The target is a putative kinase from Leptospiraceae, and the sequence used here may be a single domain of it. The binding site is a mostly helical surface, where a run of hydrophobic side chains is bordered by charged ones. Nothing here is measured: all structures and effects on binding are computed predictions.

Target sequence: MVNPSKHADYGKVVRIQIPSNPRFISHTRNYFFHLCLEHGFSLFDSMDLKLVIGEAITNIIRHAYSGQTNKPIFIEIQFDKDRVEIKLRDYGLKVEPKDLRSFDLSDYREHGIGLFMIRELTDYYFLDQSFEIGNQMVLIKRK

Starting minibinder, 65 residues: RDSLKKIVEALASMADYLEEIGNKNSEEVKEKLKEVVEIMKKPDLSIEDLEEISDKLIIILELIN

The two are predicted to dock like this:
């Protein structure tokens, strides 16, 4: 049995650029969902990751770009044998990081439910603010 | 999975908050959440079931955002 596409794709980065317009979220969700399935993620985990990337983009639009619709969002997706890494880069306002290591109802009422979902459905979350401008959200999910 | 149950519970708490403040979308959010819960009761979830859950959660998130 041969799986040449999985070997050819390991370590390679898929790069997408979308505008900060919410109409592009569904396209990105669906594309990423099918990529996850093609790279051996379970149906359940692929559904979770579909939700995650949508909420990550929504957070960038709402918080980094303040709802502006013509700003760039750069998405890098890298599949390895046992995981996927997603980096979402924006050039908006630096978002205040929160140390949310556990579920807290008061936090999601104040900040929305999206970050809670991202952290609950992934194995690693990091908001990299070391850039001069903007943020990079780094997400990892293991198989 | 436990993660999906936790997300549904958090969304239900948000729906109760929306109702408390008089948000017009609270009823639709609650109805969509009930639909998700009914699908989750099935012992084995098909790909179509998972897609339906995902679609309904996306609608809920749009209604509360």
């Amino acid at each position: 049995m041969v799986n040449p596409s999985k070997h050819a794709d390991y370590g390679k980065v898929v790069r997408i650029q979308i505008p900060s317009n919410p109409r592009f979220i569904s396209h990105t969700r669906n594309y990423f969902f099918h990529l996850c399935l093609e790279h051996g993620f379970s149906l359940f985990d692929s559904m979770d990751l579909k939700l995650v990337i949508g909420e990550a983009i929504t957070n960038i639009i709402r918080h980094a770009y303040s709802g502006q619709t013509n700003k760039p969002i750069f998405i890098e997706i890298q599949f390895d044998k046992d995981r996927v890494e997603i980096k979402l880069r924006d050039y908006g306002l630096k978002v205040e990081p929160k140390d949310l290591r556990s579920f807290d109802l008061s936090d999601y009422r104040e900040h929305g439910i999206g970050l809670f979902m991202i952290r609950e459905l992934t194995d690693y979350y990091f908001l990299d603010q070391s850039f001069e401008i903007g943020n990079q959200m780094v997400l990892i999910k293991r198989k | 999975r436990d993660s999906l149950k936790k997300i549904v519970e958090a969304l239900a708490s948000m729906a109760d908050y929306l109702e408390e403040i008089g948000n017009k979308n609270s009823e639709e959010v609650k109805e969509k959440l009930k639909e998700v819960v009914e699908i989750m009761k099935k012992p084995d979830l098909s790909i179509e079931d998972l897609e339906e859950i995902s679609d309904k959660l996306i609608i809920i998130l749009e209604l509360i955002n």

The binder's first helix lies against target residues F44, Y108, I113, F116, M117, E120 and L121. Its third helix runs from target L43 past M47 and L51 toward the charged R29, E55 and R62. Each trial alters the parent sequence, meaning the best design so far, and is judged against it. All substitutions are in the binder.

The first trial makes I58D in the third helix, and the model reports impaired binding. The isoleucine rests against target R29 and L51. Aspartate forms a salt bridge with R29 but leaves L51. Elsewhere, binder S54 gains a hydrogen bond to target K50, and binder S3 loses its bond to target E120. The ion pair apparently does not repay the loss of nonpolar contact.

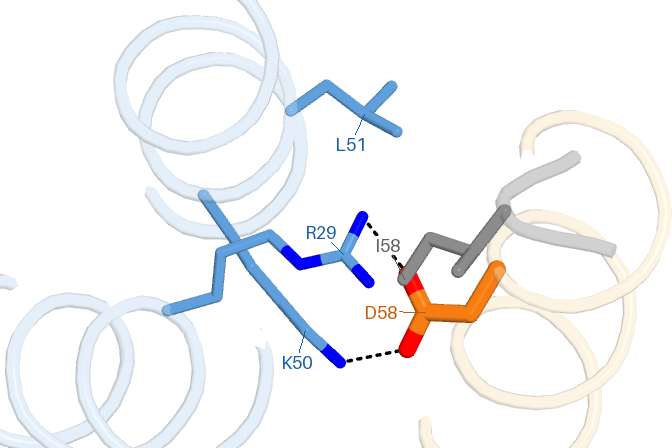
I58D beside target R29, K50 and L51, with the old side chain in gray, the new one in orange and target residues in blue. These views use one predicted model apiece and draw its polar contacts as dashes; the text counts only contacts that most of the models share.

A10R, in the first helix, is predicted to make a far looser binder. The alanine sits against target I113 and F116, whereas with arginine the binder cannot be placed reliably at all. A long, charged side chain probably fits poorly against this hydrophobic patch.

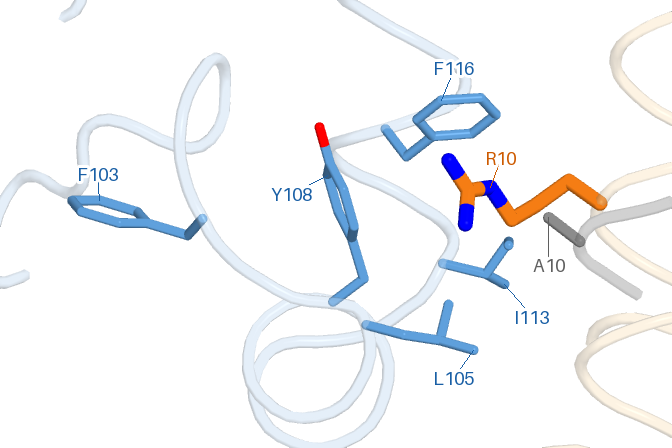
A10R with target F103, Y108, I113 and F116.

With S13R installed a turn further along, the binder is expected to prove equivalent to its parent. Serine only grazes target L105. Arginine reaches target F103, while binder I7 loses contact with target L121. Position 13 seems peripheral enough to accommodate a charge without profiting from it, and serine stays.

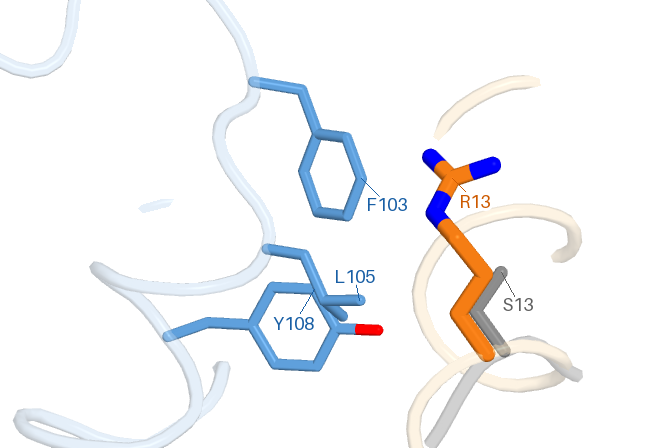
S13R with target F103, L105 and Y108.

For A10L together with L11F, the model reports essentially unaltered binding. Leucine keeps the alanine's contacts with target I113 and F116, and phenylalanine adds target M117 to the I113 contact at position 11. The binder shifts, however: its S3 switches hydrogen-bond partner from target E120 to D48, its Y17 meets target L105, and its I7 and N65 let go of target M117 and R62, respectively. Gains and losses may cancel, and the pair is not kept.

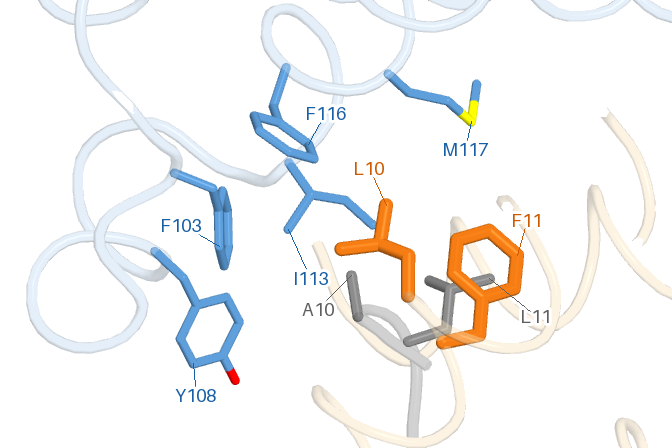
A10L and L11F with target F103, I113, F116 and M117.

I7G likely makes the binder much looser than the parent sequence, according to the prediction. Isoleucine at this first-helix position nestles among target M117, E120 and L121, and the glycine variant yields no dependable bound arrangement. Glycine removes the side chain and also tends to destabilize helices, so either effect could contribute.

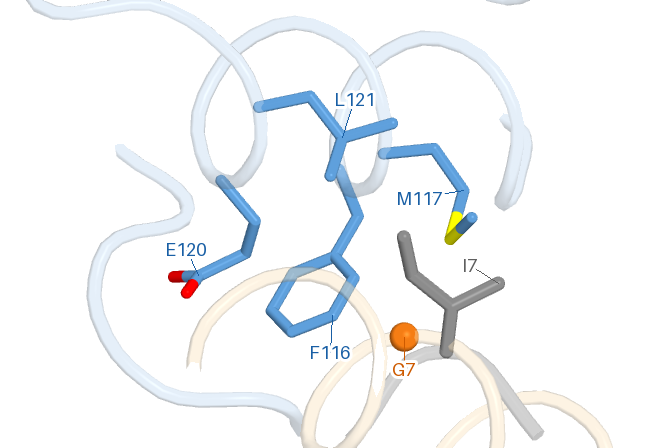
I7G with target F116, M117, E120 and L121.

With M14R and N65I installed, the binder is predicted to be on a par with its parent. In the first helix, arginine exchanges methionine's contact with target Y108 for hydrogen bonds to the backbone of target R109 and E110. At the C-terminus, isoleucine leans on target R62, to which asparagine was hydrogen-bonded. Binder E20 also gains a salt bridge to target R109. The exchanges appear to balance, and neither substitution is retained.

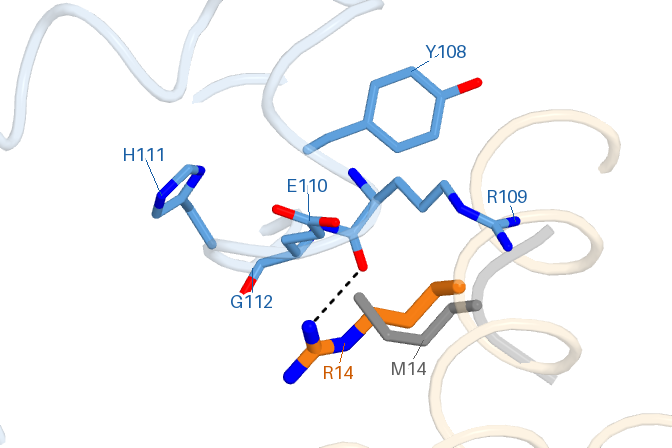
M14R with target Y108, R109 and E110.

Modelling of L11N indicates impaired binding. Both leucine and asparagine touch target I113, and the binder even gains contacts elsewhere, so the contacts alone do not explain the result. One possibility is the cost of taking a polar amide out of water and setting it beside a nonpolar side chain.

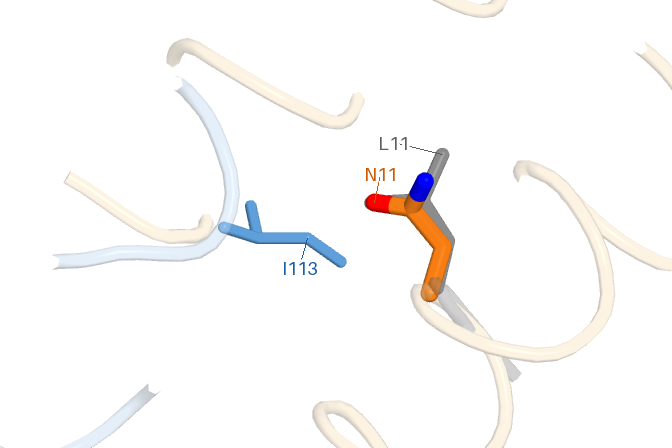
L11N with target I113.

K42E combined with I58D is expected to loosen binding. Binder position 42 lies in a loop and makes no lasting target contact as either residue. Aspartate 58 again pairs with target R29, giving up the isoleucine's packing against R29 and L51. Since I58D alone is also unfavorable, it could account for the result without any contribution from K42E.

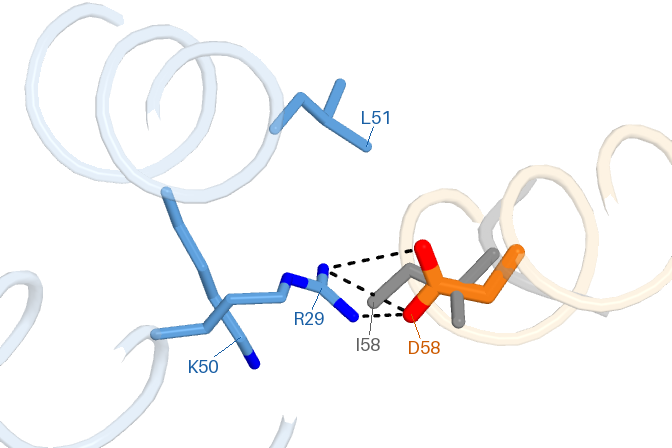
I58D with target R29, K50 and L51.

With K6D and M14E in the first helix, the prediction is for an inferior binder. Lysine 6 forms a salt bridge with target E120, and aspartate puts a like charge there instead. Glutamate 14 loses methionine's contact with target Y108 and only brushes target I113. Both changes are plausible liabilities, but this trial cannot separate them.

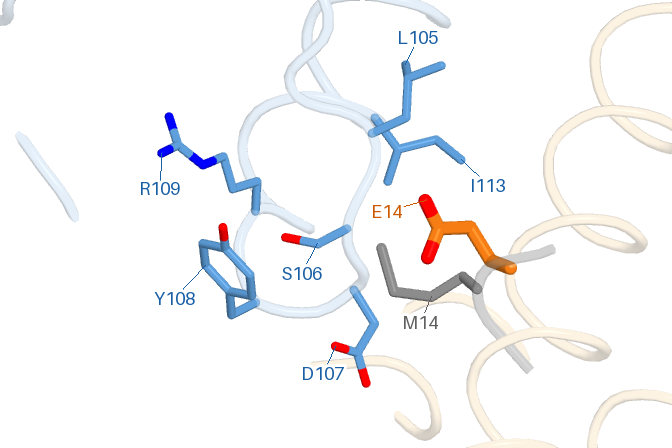
M14E with target L105, Y108, R109 and I113.

The model's output for L61K, in the third helix, is weaker binding. Leucine lies against target E55 and M117. Lysine forms a salt bridge with E55 and touches target I113, but leaves M117 and brings its charge close to target R62. Repulsion and the loss of leucine's packing probably outweigh the ion pair.

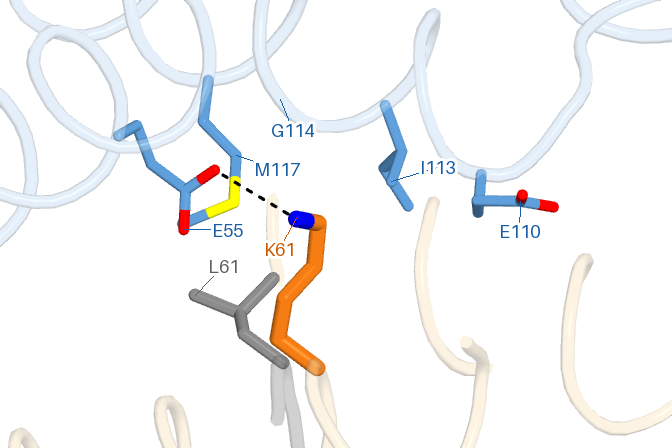
L61K with target E55, I113 and M117.

I47Y is predicted to make a tighter binder than the parent sequence. Near the start of the third helix, isoleucine touches target L43. Tyrosine keeps that contact and extends to target F33, while binder E51 comes against target M47. The aromatic ring seems to cover hydrophobic surface beyond the reach of isoleucine. I47Y joins the parent sequence.

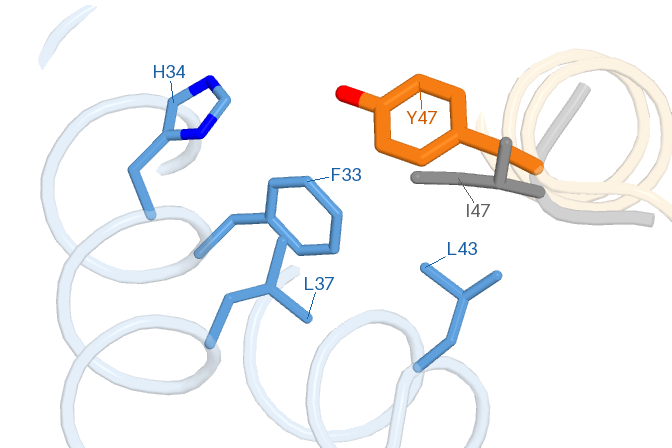
I47Y with target F33, H34, L37 and L43.

With L4T installed, the binder is expected to do about as well as its new parent. Leucine, early in the first helix, rests on target F44, whereas threonine merely skims target D48. That leucine contact appears to contribute little, though with nothing gained the parent sequence stands.

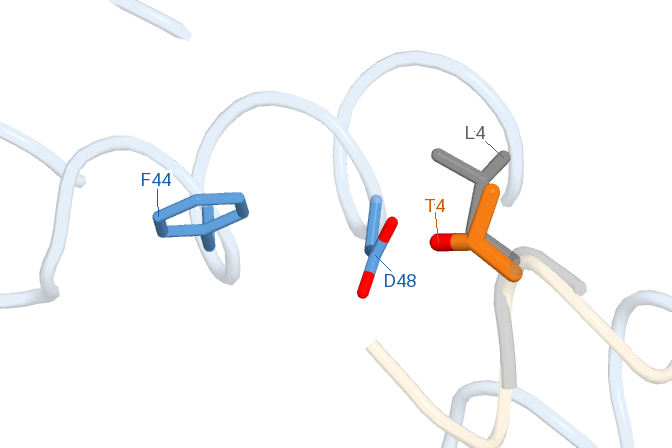
L4T with target F44 and D48.

For I7R, the model reports severely impaired binding. In the current parent, the isoleucine is surrounded by target F116, M117, E120 and L121. With arginine, no trustworthy complex emerges. Although E120 offers an opposite charge, the pocket is mostly nonpolar and presumably cannot house a large cation.

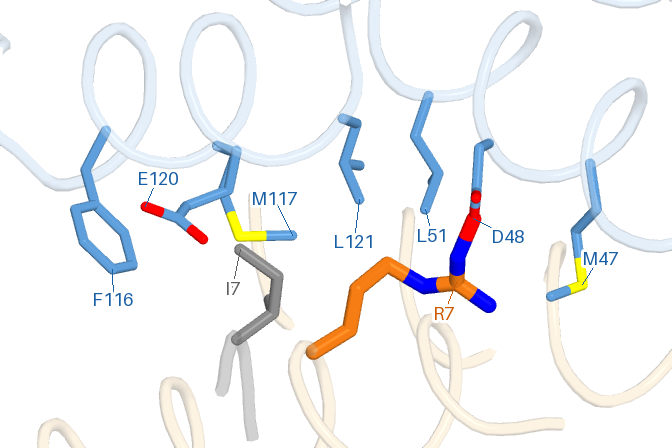
I7R with target D48, L51, F116, M117, E120 and L121.

R1H and L50V together are predicted to tighten binding. At the N-terminus, histidine touches target F44 as arginine did. In the third helix, valine keeps leucine's contacts with target L43 and F44 and adds M47. Binder L45 now meets target F44, and binder I53 and S54 meet target M47 in place of binder E51, although binder S3 disengages from target E120. A shorter side chain may let the third helix settle closer, but neither substitution is tested alone. Both are carried forward.

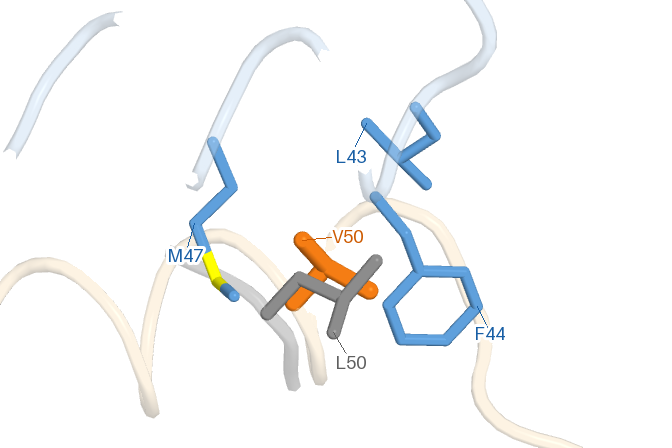
L50V with target L43, F44 and M47.

With I7V installed, the binder is expected to prove superior. Valine gives up isoleucine's contact with target F116 but holds on to target M117, E120 and L121, and binder S3 regains its hydrogen bond to E120. Trimming a single carbon may seat the helix better while preserving a branched, nonpolar side chain. I7V enters the parent sequence.

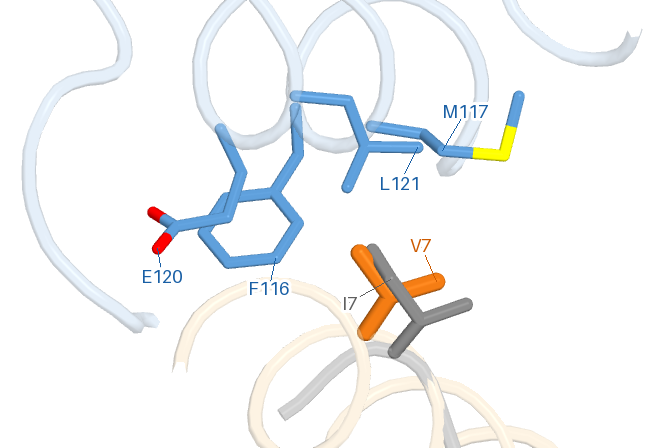
I7V with target F116, M117, E120 and L121.

Modelling of M14I with N65R indicates improved binding. Where methionine touches only target Y108, isoleucine reaches F103 and I113 as well. Arginine 65 replaces the hydrogen bond to target R62 with a salt bridge to target E55 and lies along target T58 and R62, despite the nearby positive charges of target R29 and R62. Binder Y17 also gains contact with target L105 and Y108, and binder I64 makes a backbone hydrogen bond to Y108. Either substitution could supply the benefit, and both are kept.

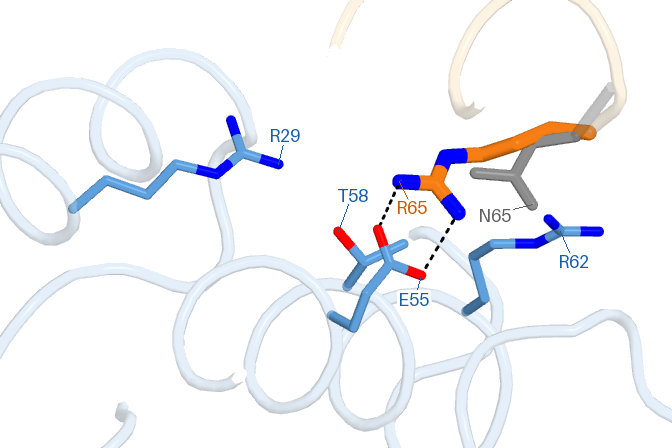
N65R with target R29, E55, T58 and R62.

V7M is computed to make a looser binder than the parent sequence. Methionine retains valine's contacts with target M117 and L121 but not E120, and target F44 trades its contact with binder L4 for one with binder V50. Hydrophobicity alone seems insufficient here, with a long, flexible chain fitting less well than a compact one. Valine stays.

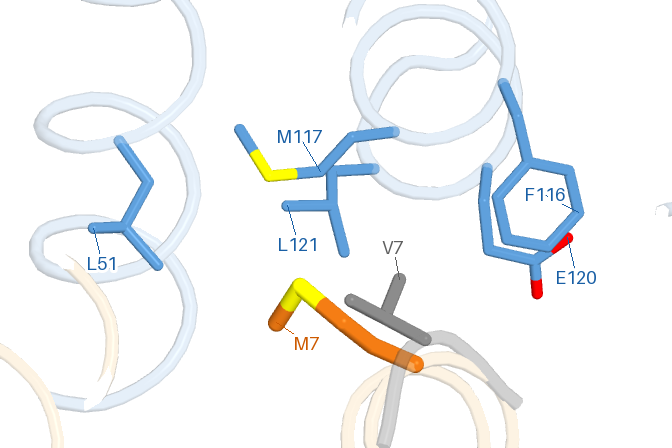
V7M with target L51, F116, M117, E120 and L121.

With I58Y installed, the prediction is for a markedly inferior binder. Tyrosine still touches target R29 but contacts target I25 instead of L51, and the hydrogen bond between binder S54 and target K50 disappears. The ring may be too bulky for the space isoleucine fills. Like aspartate, it abandons L51, which suggests that this contact matters.

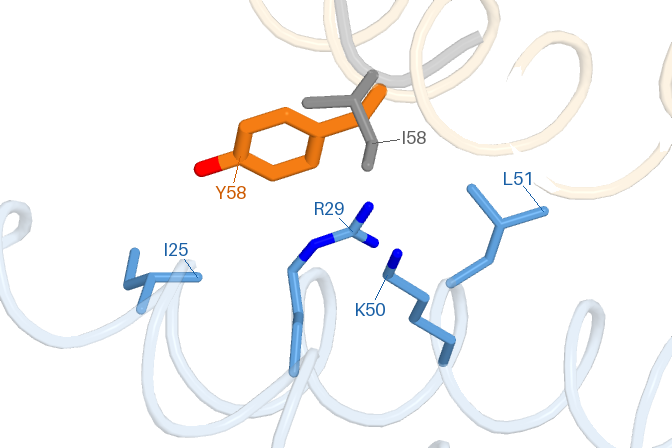
I58Y with target I25, R29, K50 and L51.

For A10M with L11M, the model reports little change in binding. Methionine 10 adds target I113 to the alanine's contacts with target F103 and F116. Methionine 11 only glances off target I113 and M117, where leucine sat against I113, and binder I14 loses target F103. The added bulk appears to redistribute the packing without improving it, and the pair is not adopted.

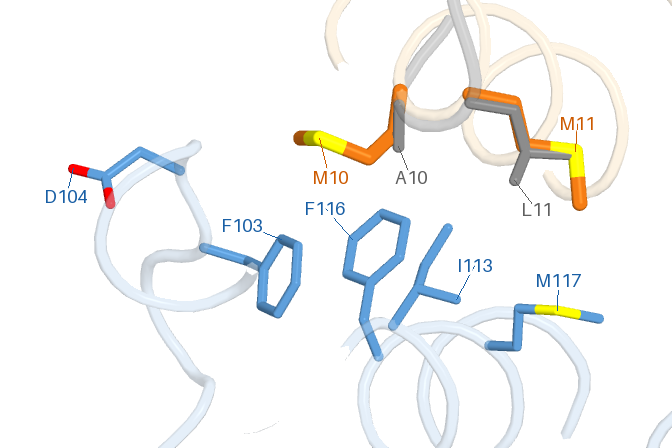
A10M and L11M with target F103, I113, F116 and M117.

The best design overall carries R1H, I7V, M14I, I47Y, L50V and N65R. It is predicted to bind far better than the starting design, and its interface is modelled with confidence.

Final sequence: HDSLKKVVEALASIADYLEEIGNKNSEEVKEKLKEVVEIMKKPDLSYEDVEEISDKLIIILELIR

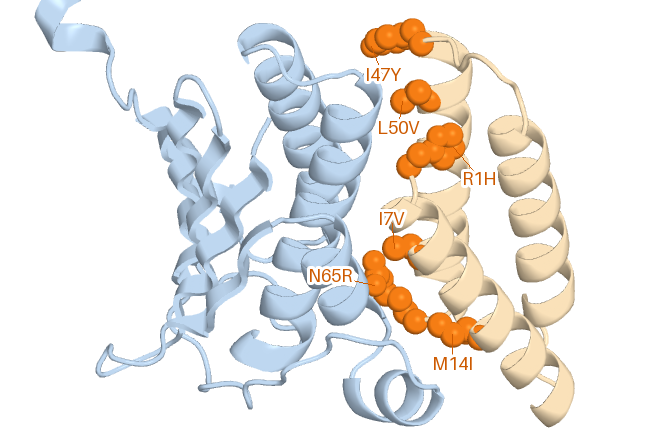
The whole final complex, with the target in pale blue, the binder in pale orange and the side chains that differ from the start as orange spheres.

Against this target, the predictions favor two helices presenting nonpolar side chains of well-matched size. On the first, binder position 7 needs a compact, branched residue against target M117 and L121, with valine the best of those tried. Positions 10 and 11 suit nonpolar residues, though larger pairs offer no advantage over alanine and leucine. On the third helix, the predictions favor tyrosine at 47 to reach target F33, isoleucine at 58 against target L51, and leucine at 61 against target M117. Valine at binder position 50 and isoleucine at 14 also fit well, each supported only as part of a pair of substitutions.

Polar contacts appear best placed at the margins, where binder S3 and K6 engage target E120 and binder R65 engages target E55. The predictions argue against glycine, arginine or methionine at binder position 7, arginine at 10, asparagine at 11, tyrosine at 58, and acidic residues at 6 and 14 together. They also disfavor trading the aliphatic side chains at 58 and 61 for charged ones, even when a salt bridge results.